Mutations in a minibinder against an HscB homolog

The target is the co-chaperone protein HscB homolog from Sutterellaceae.

Target sequence: MSQKDYFSLLNQPQTFAVDLSSLEAVKNVLLQRLHPDRFVTASALEKRIAQQMSVQVNEAYRTLADDLLRAQYLCKLKGFDVNEHRPMPADFLMLQMQWHEALEACEQTGDEGARQRLFEEVKEHQRLLIASLRKAFDTDHDDKAAFEATRELMFVNKLITQIQH

Starting binder sequence: MSDEEEKEENEARAQEAIEKAKEAYEKVKEAGPGQEDLVFLPELFIKLLEIDAPEVVEEILKEAKEYLKLAKKRLAEWKKKEKKKK

Modelled complex:
């Protein structure tokens, strides 16, 4: 069926698994053909259009090159809004609360060893979520599992950023 | 930006895609083989519009796609002529 999305724009299969080298190579070819040096004699309007298209190509690349953004985009293509307020699974909510309590304790005490151990624990969970996304999207074709793992990854990535503060 | 302002902007972008596709076709008629770059920009422009505003601009983009189809056909005819010159 006609594919009007970032995957087709960048000549990639519509899957969670991605060849990052191939993705970058296609992006670079498109940007090179849009480079201002190719429009030296073009009108100011044509140069602005080429620049605008370059921004859009870079946005497509940025979206597909990142695991979370790519998962969110796949959810969007399947008609699911990951930003809707839906209850998280109880076991993930409990884990999230435990992580935030541990981070608060690290910040109050200044215990950098504890902060590093928390970071490693959250990073390990992130790796497991990414593996789950690949399985759900590409192997099982389990949209519900894929959407849930995408939402969990959103919170995990935010926490990783907070820990590295 | 209001929904009405966004629709007007997307229609303007789609009309520009028609103009660029028509311009590419006119240039290809006179240019000869090896001018595939003339269709690259309007083709990419159409793809990006289809991603950004698929339901608003589809009928307008149909016209732009027809000009690009004609341009590509002419480019293929030029390639065939150049092979026969050997």
């Amino acid at each position: 069926m006609s594919q009007k999305d970032y995957f087709s724009l960048l000549n990639q299969p519509q899957t969670f698994a991605v060849d990052l080298s191939s993705l970058e190579a296609v992006k670079n070819v498109l940007l090179q053909r849009l480079h201002p040096d190719r429009f030296v004699t073009a009108s100011a309007l044509e140069k602005r259009i080429a620049q605008q298209m370059s921004v859009q190509v870079n946005e497509a690349y940025r979206t597909l090159a990142d695991d979370l953004l790519r998962a969110q985009y796949l959810c969007k293509l399947k008609g699911f809004d990951v930003n809707e307020h839906r209850p998280m699974p109880a076991d993930f909510l409990m884990l999230q609360m435990q992580w935030h309590e541990a981070l608060e304790a690290c910040e109050q005490t200044g215990d950098e060893g504890a902060r590093q151990r928390l970071f490693e624990e959250v990073k390990e969970h992130q790796r497991l979520l990414i593996a789950s996304l690949r399985k759900a999207f590409d192997t099982d074709h389990d949209d519900k599992a894929a959407f849930e793992a995408t939402r969990e990854l959103m919170f995990v990535n935010k926490l990783i950023t907070q820990i590295q503060h | 930006m209001s929904d009405e302002e966004e629709k007007e902007e997307n229609e303007a972008r789609a009309q520009e895609a028609i103009e660029k596709a028509k311009e590419a076709y006119e240039k290809v008629k006179e240019a000869g083989p090896g001018q595939e770059d003339l269709v690259f920009l309007p083709e990419l422009f159409i793809k990006l519009l289809e991603i950004d505003a698929p339901e608003v601009v589809e009928e307008i983009l149909k016209e732009a796609k027809e000009y690009l189809k004609l341009a590509k056909k002419r480019l293929a005819e030029w390639k065939k002529k150049e092979k026969k010159k050997k």

All structures and binding effects described here are computed predictions, not laboratory measurements.

1. Q: In the starting binder, K20 forms a salt bridge with target E46, and V28 has no steady target contact. What does combining K20I and V28A do to the interaction? A: It greatly loosens the predicted interaction, so the start remains the running best. The variant cannot be placed reliably on the target, and neither mutation can be blamed alone.

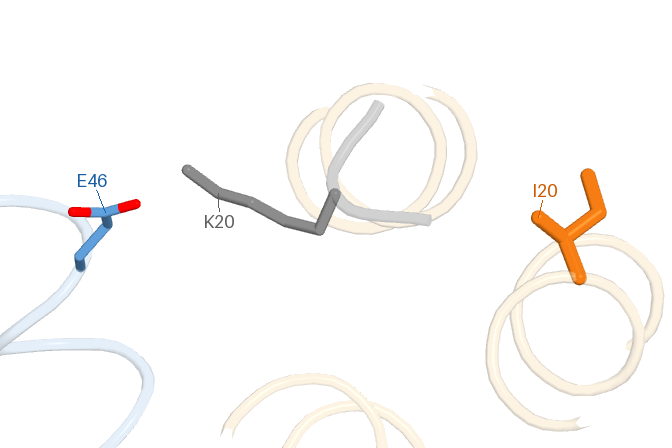
K20I laid onto the earlier pose, with the old side chain gray, the new one orange and target E46 blue. These views use one predicted model apiece and draw its polar contacts as dashes; the description keeps to bonds found in a majority of the models.

2. Q: Binder F45 rests against target I49 and M53, and binder L48 against target L9, M53 and Q56. How would affinity compare with F45Q and L48F? A: Predicted affinity is far higher, and both mutations carry forward. Q45 keeps the same partners, F48 meets target L9, Q56 and V57, and binder L41 trades target F39 for I49 and A50. The ring at 48 may fill this largely nonpolar patch better, though the gain belongs to the pair.

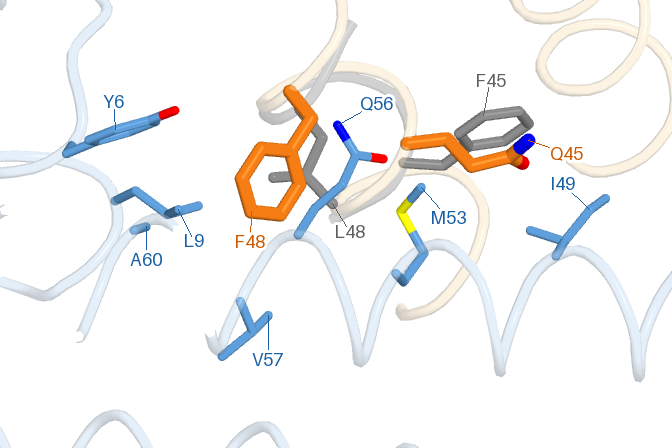
F45Q and L48F with target L9, I49, M53, Q56 and V57.

3. Q: Binder E16 forms a salt bridge with target R48. Does the E16W design bind less or more avidly than the running best? A: About equally avidly, as modelled, and it is not kept. W16 finds no steady partner, but binder E63 now pairs with target R48, which may offset the loss.

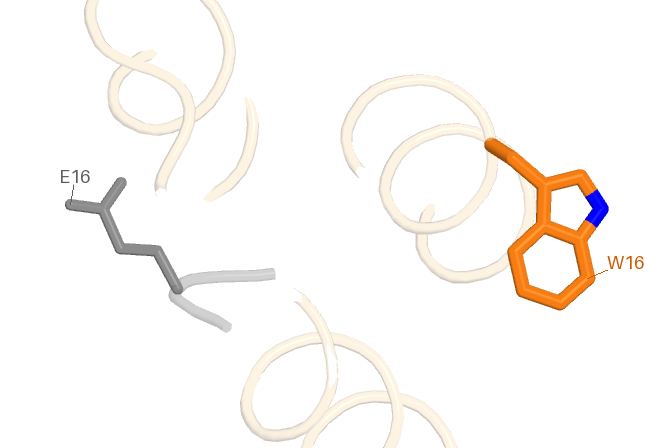
E16W, with the old binder laid onto the new pose and no target residue close enough to draw.

4. Q: Binder I51 nestles against target K4, D5, Y6 and L9. Suppose I51K is introduced: what happens to binding? A: It is predicted to weaken sharply, so I51 stays. No reliable bound arrangement emerges, plausibly because a positive charge suits neither the hydrophobic surfaces of target Y6 and L9 nor the neighbouring K4.

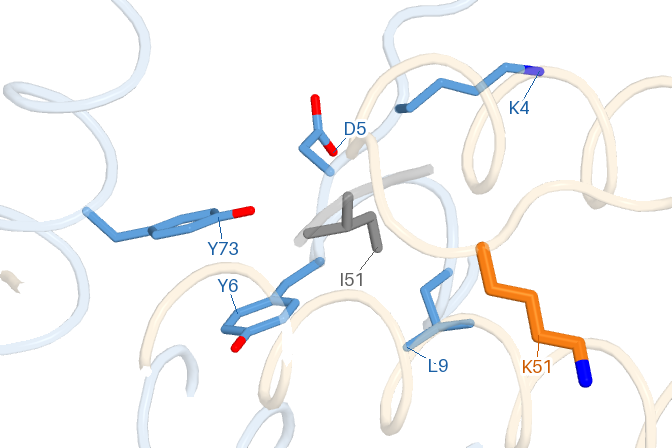
I51K laid onto the earlier pose, with target K4, D5, Y6, L9 and Y73.

5. Q: E16R reverses the charge of the binder residue paired with target R48. Is this design better, worse or the same? A: Worse in predicted binding, so E16 stays. R16 has no steady contact, the binder shifts, and its D37 loses a salt bridge with target R38. Since tryptophan is tolerated here, repulsion from R48 is a likelier cause than the loss of E16's pairing alone.

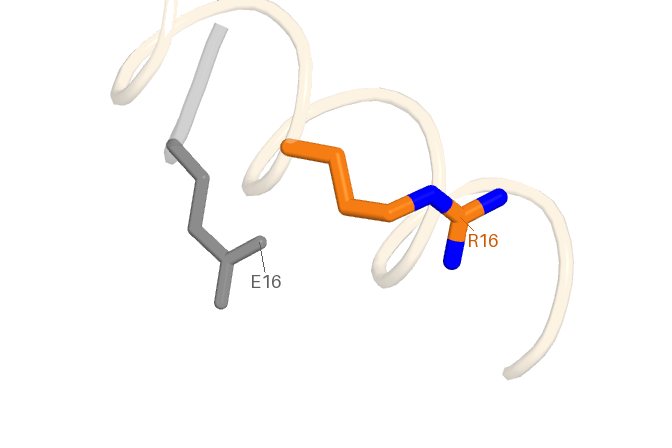
E16R, with the old binder laid onto the new pose and no target residue in drawing range.

6. Q: Binder E50 lies against target K4 in a salt bridge, while binder I60 has no steady target contact. Do E50K and I60L together improve binding? A: No, computed binding declines, and neither is kept. K50 only grazes target S2, and L60 remains uninvolved. The lost charge pair is a plausible cause, though this design cannot separate the mutations.

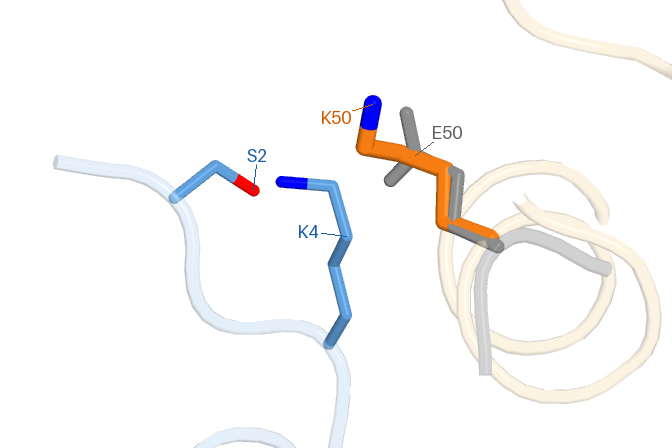
E50K with target S2 and K4.

7. Q: What does E50K alone, replacing the partner of target K4, do to the interaction? A: It loosens the predicted interaction, so E50 stays. K50 merely brushes target Q3. The mutation is therefore harmful without I60L, probably because it puts a like charge where an opposite one attracted K4.

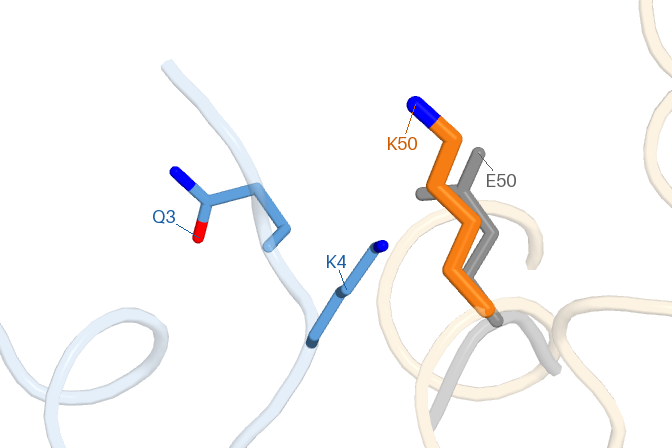
E50K with target Q3 and K4.

8. Q: Binder Q45 lies along target I49 and M53. Imagine a design differing only by Q45T: how would its affinity compare? A: Expected affinity is lower, and Q45 stays. T45 hardly reaches either residue, and the binder shifts. Phenylalanine and glutamine both make these contacts, suggesting that threonine is too short.

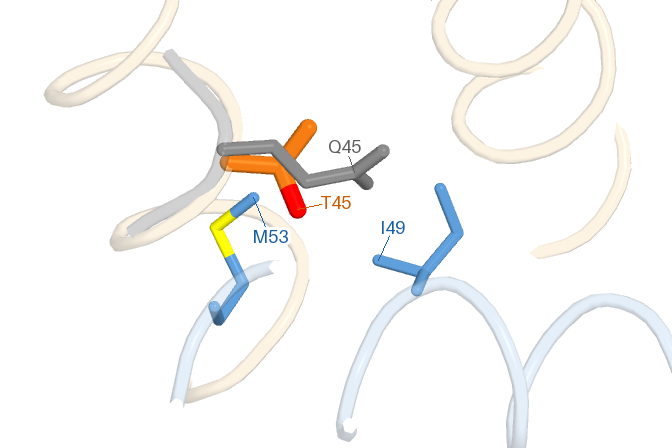
Q45T with target I49 and M53.

9. Q: Binder E11, on helix 1, has no steady target contact. Does the E11I design bind less or more avidly? A: More avidly, by prediction, and it becomes the running best. I11 has no steady partner either, so the contacts do not explain the gain.

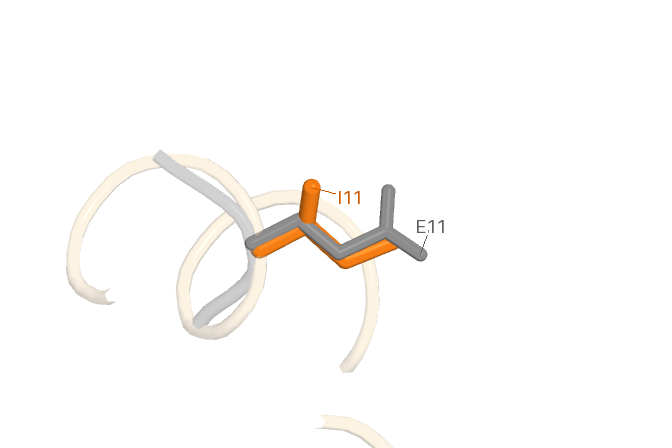
E11I, with no target residue close enough to draw.

10. Q: Suppose I51V is introduced where the binder touches target K4, D5, Y6 and L9. What happens to binding? A: It is predicted to weaken greatly, so I51 stays. V51 keeps the first three contacts but loses L9. Valine is just one carbon smaller, so this site seems to need a close fit as well as hydrophobicity.

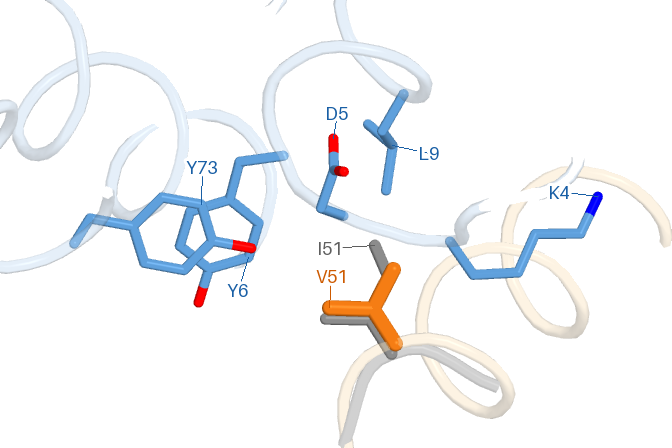
I51V with target K4, D5, Y6, L9 and Y73.

11. Q: Binder K20 lies across target L45, E46 and I49 and forms a salt bridge with E46. Is K20L better, worse or the same? A: Better in modelled binding, and it carries forward. L20 keeps all three neighbours without the bridge. Binder E23 gains a hydrogen bond to target S43, and binder L41 and F48 reach target M53. Nonpolar packing may outweigh the charge pair, while the loss in design 1 could reflect isoleucine's shape, V28A or the different surrounding sequence.

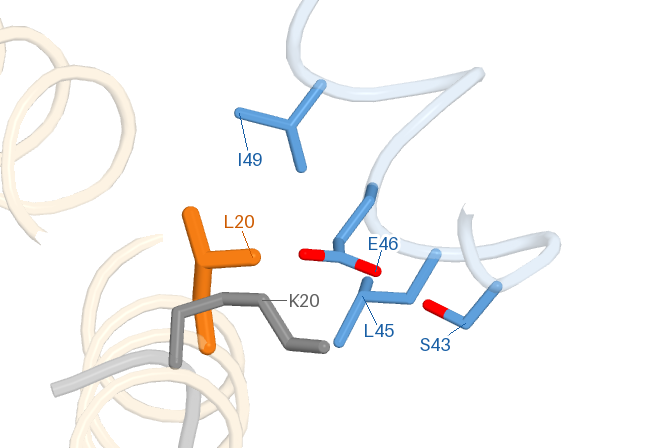
K20L with target S43, L45, E46 and I49.

12. Q: Binder E8 has no steady target contact, while binder F48 presses on target L9, M53, Q56 and V57. Do E8A and F48A together improve binding? A: No, predicted binding declines steeply, and neither is kept. A48 only skims L9, M53 and Q56, and binder K47 loses target L9. Removing the ring probably leaves a gap, although E8A may contribute.

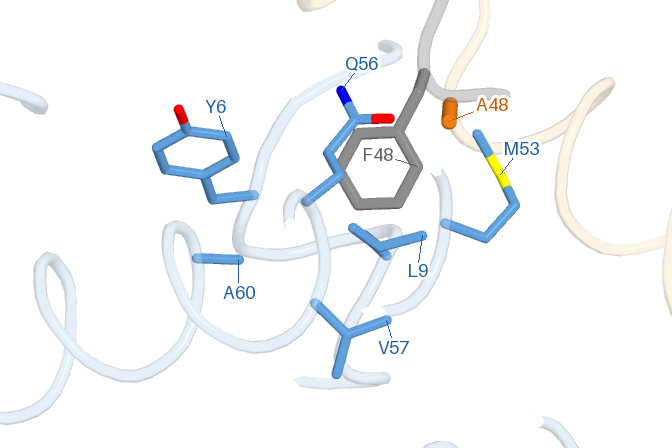
F48A with target L9, M53, Q56 and V57.

13. Q: In the running best, I51 now touches target K4, D5 and Y6. What does I51K do to this interaction? A: It greatly loosens the computed interaction, and I51 stays. As in design 4, the binder has no dependable placement, so E11I and K20L do not appear to compensate for lysine here.

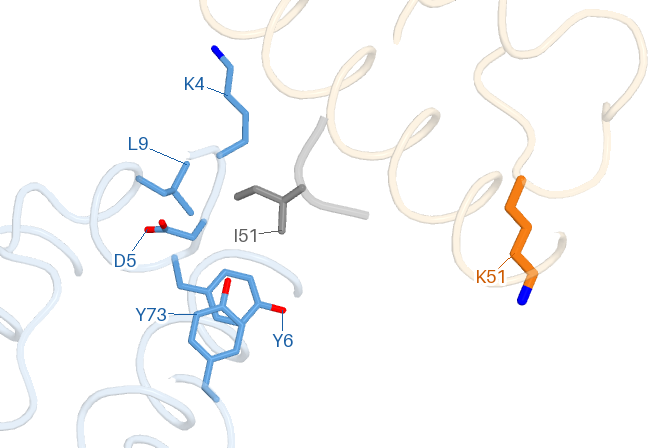
I51K laid onto the preceding pose, with target K4, D5, Y6, L9 and Y73.

14. Q: Binder D37 forms salt bridges with target R33 and R38. Imagine a design differing only by D37W: how would its affinity compare? A: Predicted affinity is roughly unchanged, and D37 stays. W37 makes no steady contact, so the bridges seem to add little net benefit, perhaps because water competes for these charges.

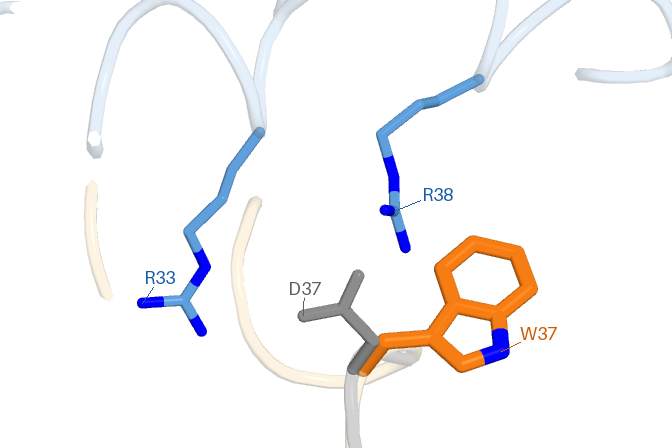
D37W with target R33 and R38.

15. Q: Binder F40 touches target L30, R33 and L34, and binder L41 touches target F39, E46, I49, A50 and M53. With F40Y and L41Y, does the design bind less or more avidly? A: Far less avidly, as modelled, and neither is kept. Y40 retains only R33. Y41 hydrogen-bonds to the R33 backbone and lies against R33, L34 and F39, while binder Q45 loses target M53. The new bond apparently cannot repay the lost nonpolar packing, though each mutation's share is unknown.

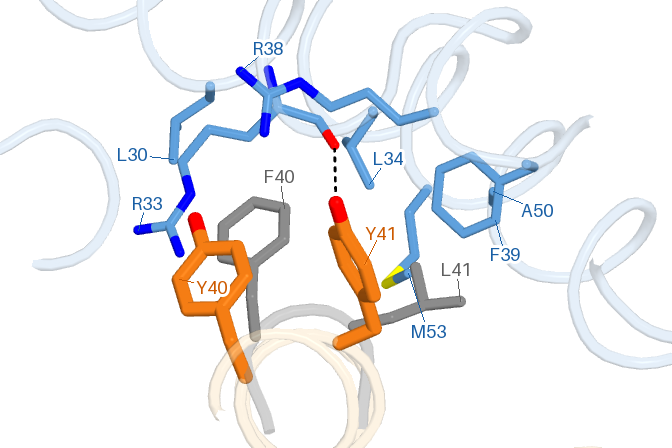
F40Y and L41Y with target L30, R33, L34, F39, A50 and M53.

16. Q: Binder R13 grazes target Q56, and binder L20 covers target L45, E46 and I49. Suppose R13H and L20K are introduced: what happens to binding? A: It is predicted to weaken greatly, and neither is kept. H13 has no steady contact, and K20 regains the E46 salt bridge but misses L45. Binder K27 loses its own bridge to target E46, and binder E23 its bond to target S43. Undoing K20L probably explains part of the drop, and R13H may add to it.

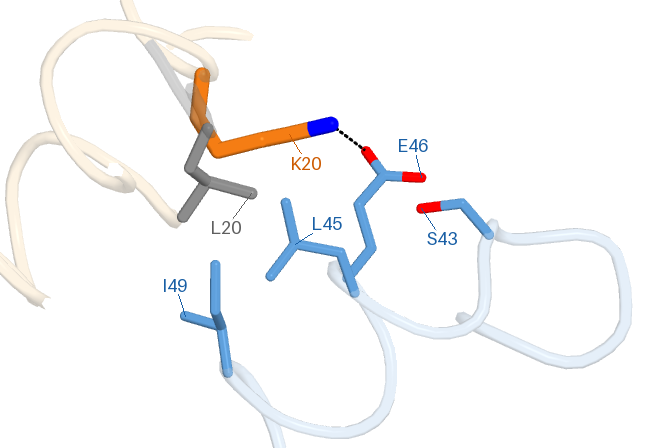
L20K with target S43, L45, E46 and I49.

The overall best is design 11, which carries E11I, K20L, F45Q and L48F. Its interface is modelled with confidence, and it is predicted to bind far better than the start.

Final binder sequence: MSDEEEKEENIARAQEAIELAKEAYEKVKEAGPGQEDLVFLPELQIKFLEIDAPEVVEEILKEAKEYLKLAKKRLAEWKKKEKKKK

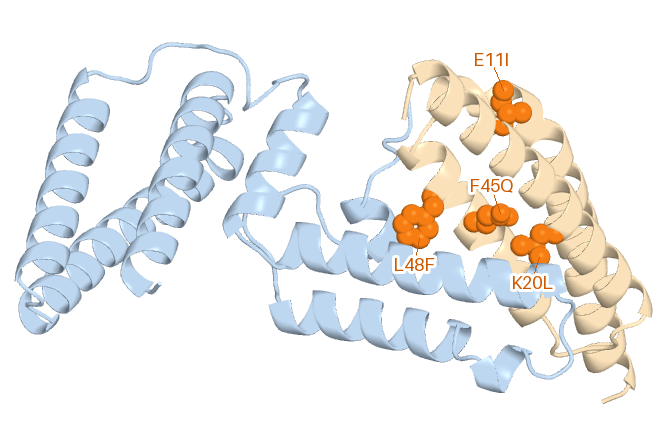
The final complex, with the target pale blue, the binder pale orange and side chains that differ from the start as orange spheres.

For this target, the predictions favor a largely hydrophobic face on binder helix 2. F40, L41 and L44 cover the target surface around L34 and M53, a large ring at 48 sits against target L9 and V57, and isoleucine at 51 fits beside target Y6. They also favor a side chain at 45 long enough to reach target I49 and M53, an acid at 50 facing target K4, and leucine at 20 on helix 1. Isoleucine at 11 helps without an evident contact, while the salt bridges from binder 16 and 37 each appear dispensable. The predictions disfavor positive charge at binder 16, 50 or 51, shorter side chains at 45 or 51, paired tyrosines at 40 and 41, and probably loss of the ring at 48.